# Substitutions in a minibinder against the cyclin-dependent kinases regulatory subunit

The target was the eukaryotic cyclin-dependent kinases regulatory subunit.

Target sequence: MPSQQIQYSEKYYDDTYEYRHVILPPDIAKLLPKNRLLSEAEWRGLGVQQSRGWVHYAIHRPEPNILLFRRPKQTDTQQTQNNIVSKQQQSQEQRPVDVLP

Starting binder: QQQQQQQQQRITLRTLLRRLISLLDEMNGGEMSPKEIRANRPFLRYLLRRYRRILAQGQQEEEEEEEED

Computed backbone of the complex, before any changes:
Amino acid sequence: MPSQQIQYSEKYYDDTYEYRHVILPPDIAKLLPKNRLLSEAEWRGLGVQQSRGWVHYAIHRPEPNILLFRRPKQTDTQQTQNNIVSKQQQSQEQRPVDVLP
Amino acid sequence: QQQQQQQQQRITLRTLLRRLISLLDEMNGGEMSPKEIRANRPFLRYLLRRYRRILAQGQQEEEEEEEED
């Protein structure tokens, strides 16, 4: 079967972590171990491509092909813009193609 | 405006509701441990936020920018 595309969500946050989820297509999802978290090497071996630090931290039982990832929210190497937690900017248009880097 | 611009989250309302209901059923059905329930909460919150965004804008999928006029 031809491999469909892996879908990557936008990021979302709480006080401690940033989160994202990755939706695997059916042909890849069949390779997932049952009820088991994947190591970085394992999800990279399935074709998931994302920066370091992401941890597959939970199983989404209703649709196990959706991998739940999180990583610490601290901006150790992240964008300096996140370094300033006050919000005094905010007049951007709503055509966000900035879903990644 | 264009669902293609926002297809980075190309999720239909139907799919979004199905995911919400399925997750809530699993959380309520006792199949998840308390740790799993807590771990799935950020995803649940994300799904709820997406759902509210779609509903709050009504016919939003095509004019989510115009209301700041």

Every structure and every effect on binding described here was computed by a prediction model rather than measured.

## The N-terminal loop and helix 1

With Q9Y+S22A+R50S, the binder was predicted to grip the target about as tightly as its parent, the starting design. Binder Gln9 had no stable partner, whereas Tyr9 lay against target Ser9, His21 and Ile23 and hydrogen-bonded to that histidine. Binder Ala22 met target Pro62 as the serine had, and Ser50 gave up the arginine's faint touch on target Glu10. The new contacts brought no net gain, and the parent stayed.

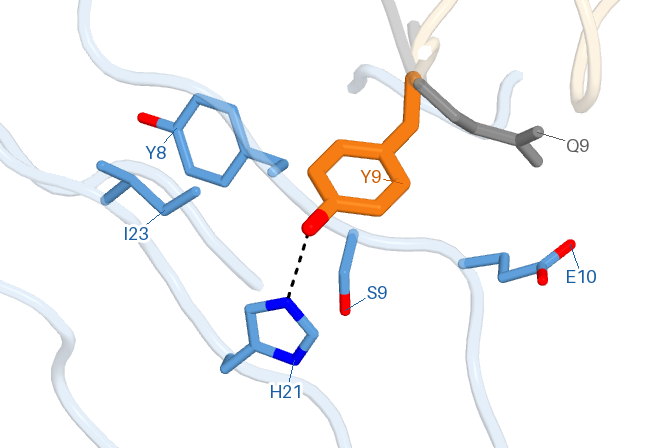
Q9Y beside target Ser9, His21 and Ile23, with the old side chain gray, the new one orange and target residues blue. Throughout, dashed lines are the polar contacts of just the one model drawn; only those that persist from model to model count as bonds in the text.

With R18P+E26Q in place, predicted binding fell. Binder Arg18 had formed a salt bridge with target Glu63, which proline could not replace, while Gln26 still rested on target Pro62. Proline also lacks the amide hydrogen a helix needs, so the cost may have come from lost charge, a strained helix 1, or both.

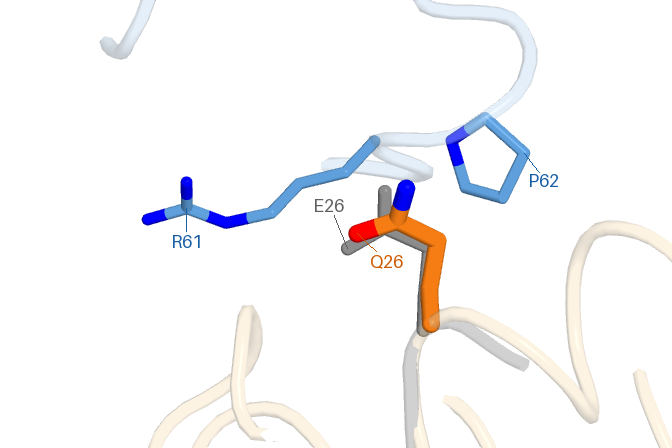
E26Q with target Arg61 and Pro62.

The R19D+L23A+E36G candidate seemed to hurt badly in the model. Binder Arg19 had lain against target Glu63 and Ile66 and paired with the glutamate, Leu23 had covered target His60, and Glu36 had bridged to target Arg61. All of this vanished, and an aspartate near Glu63 would probably be repelled. Binder Leu24 replaced Ser22 and Glu26 on target Pro62, and binder Asn28 reached target Arg61, without making up the loss.

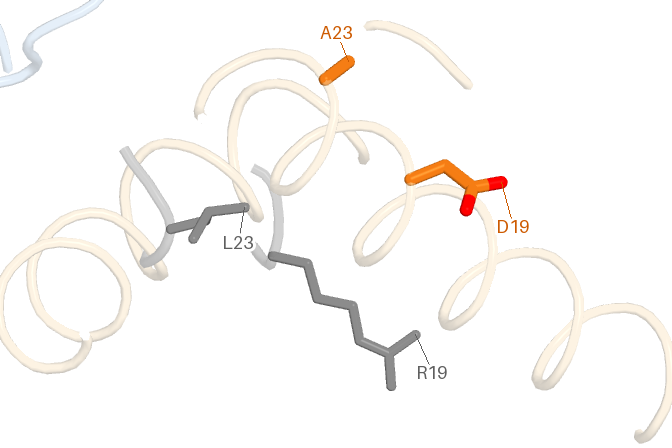
R19D and L23A, with the old binder laid onto the new pose.

Introducing R18P+E31D+R49I gave looser predicted binding. The bridge from binder Arg18 to target Glu63 disappeared again, as did the glancing contacts of binder Glu31 with target Arg61 and binder Arg49 with target Tyr12. Binder Ala39 also stopped leaning on target Tyr57. Having featured in both this setback and an earlier one, the proline was the likeliest cause.

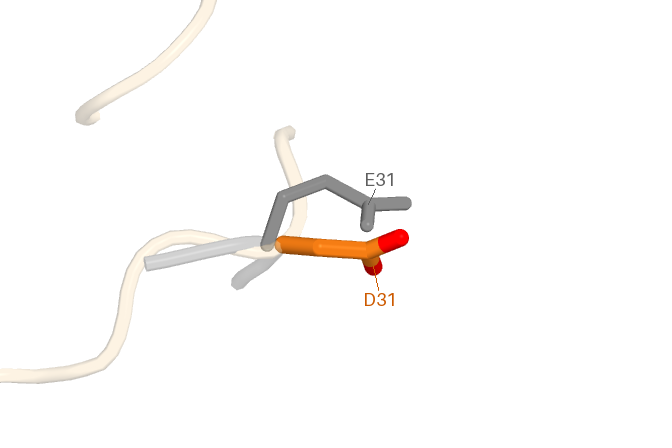
The binder's E31D site.

## Around target Arg61 and Pro62

For Q8E+E26D+E31D, the computed verdict was unfavorable. Binder Glu8 brushed target Tyr8 and Glu10, Asp26 stayed on target Pro62, and residue 31 went from grazing target Arg61 to a backbone hydrogen bond with it. The pose shifted, but the contacts themselves did not explain the decline.

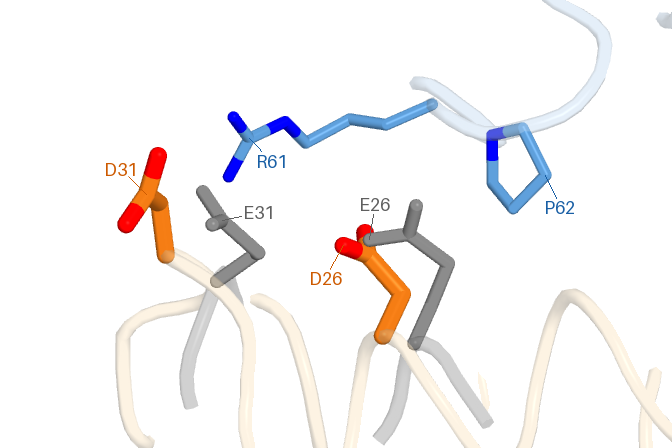
E26D and E31D with target Arg61 and Pro62.

Once E26Q+E65P was made, the modelled grip was about the same as the parent's, and the parent was kept. Although the pose moved, binder Gln26 sat on target Pro62 as the glutamate had, and residue 65 in helix 2 had no lasting target contact before or after. Position 26 apparently did not need its charge, which further implicated the proline in R18P+E26Q.

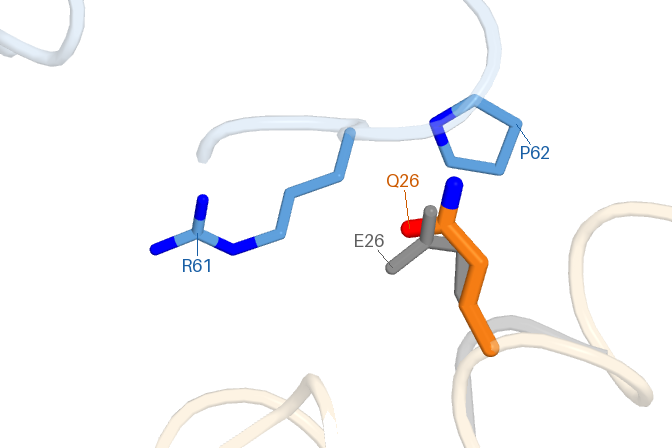
E26Q next to target Arg61 and Pro62.

## The target's strands and His60

With F43Q+Y46K, predicted binding fell steeply. Binder Phe43 had nestled among target His21, His60, Ile66 and Leu68, and binder Tyr46 had lain against target Glu10, Tyr12 and His21. The model could not place this candidate with confidence, so no new contacts could be read. Flexible polar side chains were presumably poor substitutes for broad rings on this partly hydrophobic surface, though each substitution's share was unknown.

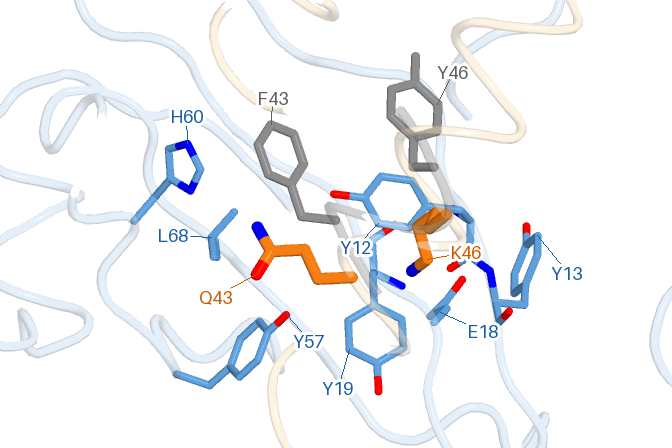
F43Q and Y46K laid onto the parent's pose, with target residues including Tyr12, His60 and Leu68.

The L23A+E26I+N40G substitutions appeared to hurt predicted binding. Binder Asn40 had hydrogen-bonded to target His60 and the backbone of Ile59, whereas glycine merely grazed target Leu68. Binder Ala23 only skimmed target His60 and Pro62, while Ile26 kept the Pro62 contact. A weaker hold around His60 was a plausible explanation.

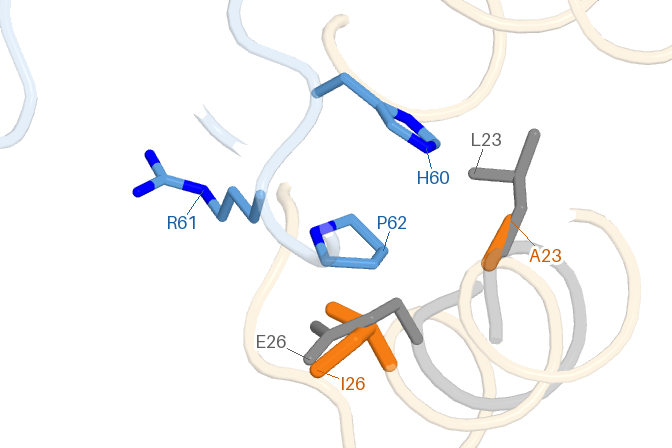
E26I and L23A with target His60, Arg61 and Pro62.

## The flanks at target Glu10 and Arg61

Introducing Q8Y+Q9Y left predicted binding steady, and neither substitution was kept. The glutamines in this binder loop had made no stable contact; Tyr8 made none either, and Tyr9 only brushed target Glu10. The earlier contacts of binder Tyr9 with target His21 and Ile23 did not recur, suggesting a loosely positioned loop.

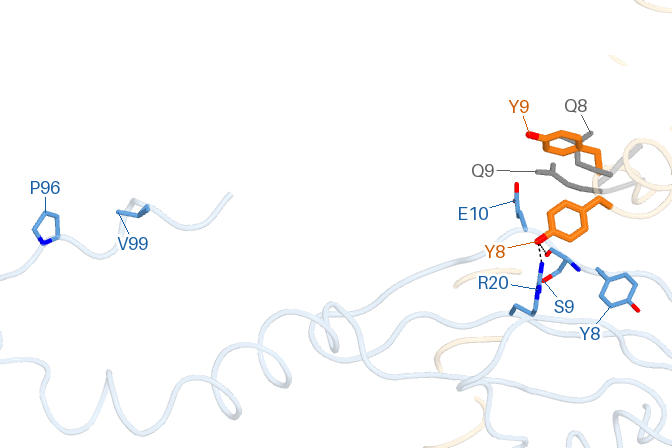
Q8Y and Q9Y with target residues including Tyr8, Ser9 and Glu10.

For E36L+E64D, the prediction was unfavorable. Binder Leu36 traded the salt bridge with target Arg61 for a marginal touch on target Ala58. Binder Met32 also left Arg61, and binder Asn40 lost its bond to the backbone of target Ile59. Since residue 64 had no stable partner in either form, losing the acid at 36 probably did the damage.

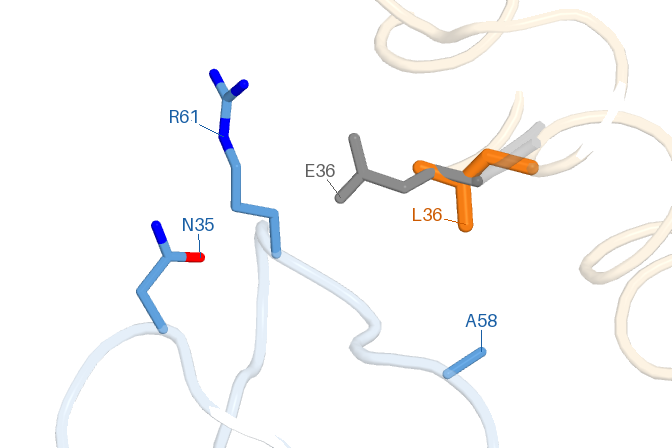
E36L with target Asn35, Ala58 and Arg61.

Once I11M+R50S was made, the binder was predicted to hold the target more tightly, and this candidate became the parent. Binder Met11 just reached target His21, where isoleucine had made no stable contact, and Ser50 dropped the arginine's light touch on target Glu10. Such small differences hardly explained the gain. R50S had already appeared in a neutral candidate, which hinted at the flexible methionine, but neither was tested alone.

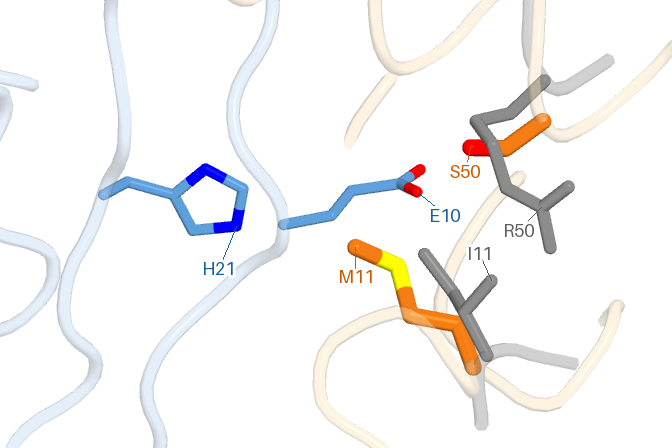
R50S and I11M with target Glu10 and His21.

## Helix 2 and the connecting loop

With E31A+A39I+F43L added to this parent, modelled binding dropped sharply. Binder Leu43 retained only target His60, losing the ring's contacts with His21, Ile66 and Leu68. Binder Ile39 still touched target Tyr57 but lacked alanine's backbone hydrogen bond to it. Binder residues 31 and 32 came away from target Arg61, and Asn40 lost its bonds to target Ile59 and His60. Hydrophobicity alone may have been insufficient at 43, although a bulky, beta-branched residue at 39 could also have unseated the helix.

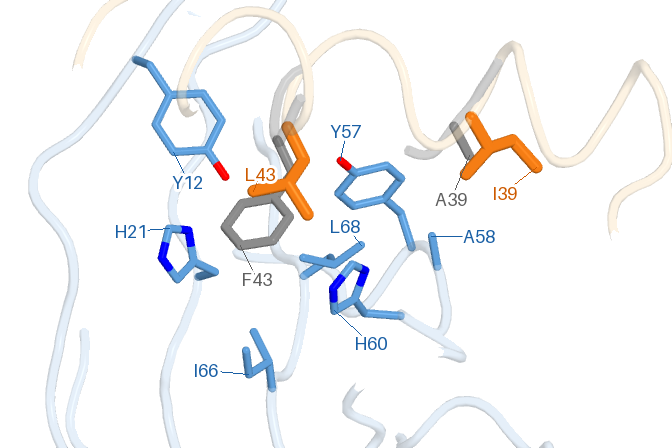
F43L and A39I with target residues including His21, Tyr57, His60, Ile66 and Leu68.

The Q9R+E26Q pair seemed to do nothing to predicted binding and was set aside. Binder Arg9 lost the slight contact that Gln9 made with target Glu10 in this parent, so a positive charge there yielded no salt bridge. Binder Gln26 again took the glutamate's place on target Pro62.

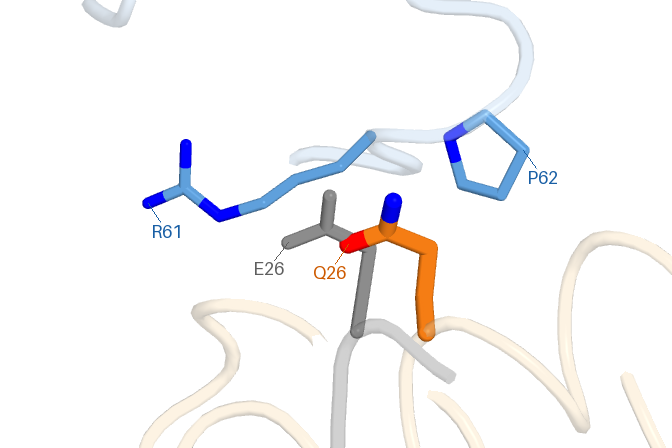
E26Q alongside target Arg61 and Pro62.

Introducing E31N+Q57N gave essentially unchanged computed binding, so the parent remained. Binder Asn31 turned a fleeting contact with target Arg61 into a backbone hydrogen bond, binder Leu23 picked up target Pro62, and binder residue 57 stayed without a stable partner. As with Asp31 earlier, that extra bond came with no overall benefit.

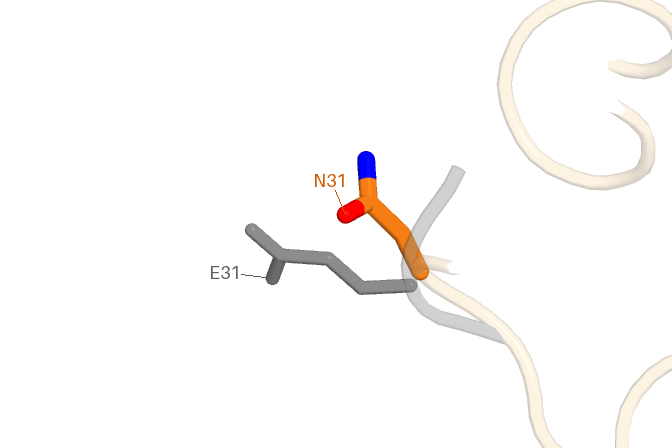
The binder's E31N site.

## The target loops at Ser9 and Glu63

For Q6H+Q8Y+E26A, the predicted verdict was favorable, and the candidate became the parent. Binder Gln8 had only grazed target Tyr8, whereas the new tyrosine settled against target Ser9 and Glu10. Binder His6 found no stable partner, and Ala26 still met target Pro62. The gain came despite lost packing of binder Ser22, Met32 and Ala39 on target Pro62, Arg61 and Tyr57, respectively. The ring may have helped, but it had made no stable contact in Q8Y+Q9Y, so any benefit probably depended on the surrounding sequence.

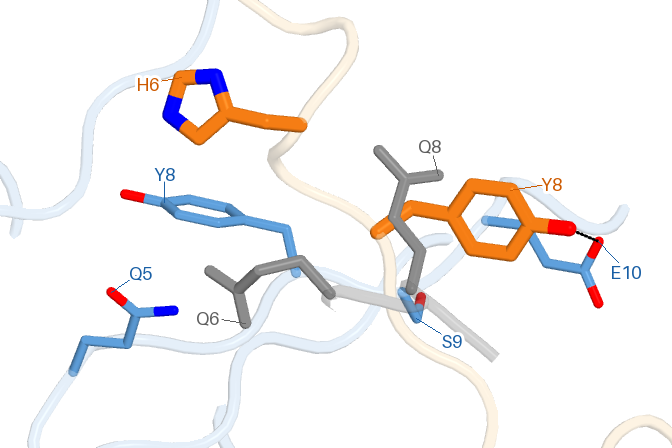
Q8Y and Q6H with target Gln5, Tyr8, Ser9 and Glu10.

Once Y8R+R18Y+E36D was made, the expected grip was looser than the parent's. Binder Arg8 lost the tyrosine's contacts with target Ser9 and Glu10, and Tyr18 touched target Glu63 without the arginine's salt bridge. The shorter binder Asp36 kept its bridge to target Arg61 but no longer lay against it. Any of these losses could have contributed.

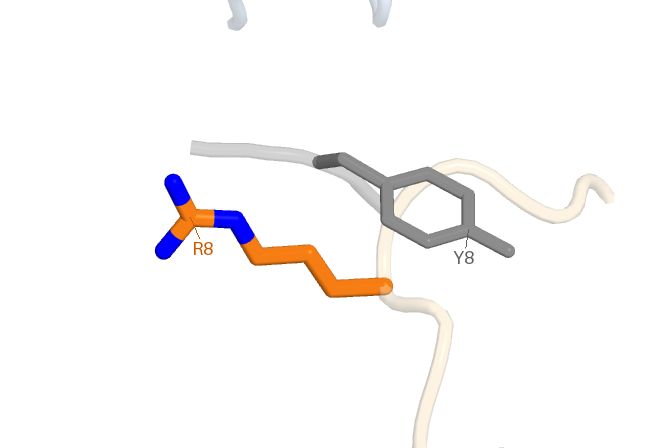
Y8R, with the old binder laid onto the new pose.

## The interface as a whole

The best design carried Q6H+Q8Y+I11M+E26A+R50S. It was predicted to bind far better than the start, with a confidently modelled interface.

Final binder: QQQQQHQYQRMTLRTLLRRLISLLDAMNGGEMSPKEIRANRPFLRYLLRSYRRILAQGQQEEEEEEEED

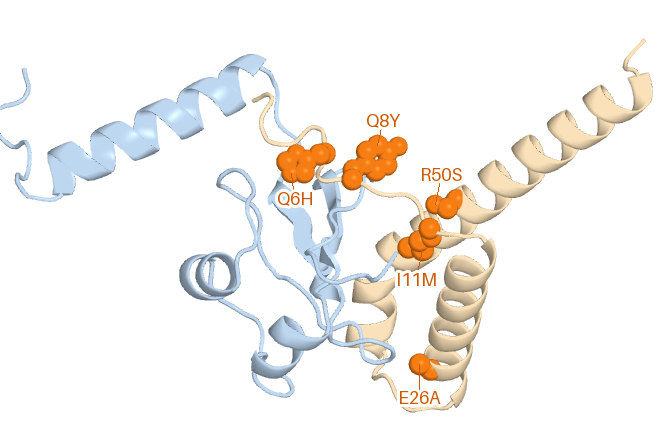
The whole final complex, with the target pale blue, the binder pale orange and side chains that differ from the start as orange spheres.

The predictions favored an aromatic center on binder helix 2: Phe43 against target His21, His60, Ile66 and Leu68, and Tyr46 against target Glu10, Tyr12 and His21. Nearby, binder Pro42 rested on target Tyr19, the small Ala39 made a backbone hydrogen bond to target Tyr57, and the Asn40 amide bonded to target Ile59 and His60. Binder Leu23 gave that histidine hydrophobic cover.

Around this center they favored complementary charges, with binder Arg18 and Arg19 facing target Glu63 and binder Glu36 facing target Arg61. In the final model, target Glu10 also received a salt bridge from binder Arg53 and a hydrogen bond from Tyr46. Binder position 26 tolerated glutamine or alanine, and both gains included N-terminal loop substitutions, notably Met11 and Tyr8, though none was isolated.

Judging from combined substitutions, the predictions argued against proline at binder position 18, removing or reversing the paired charges, trimming Leu23 or Asn40, enlarging Ala39, and replacing the rings at 43 and 46.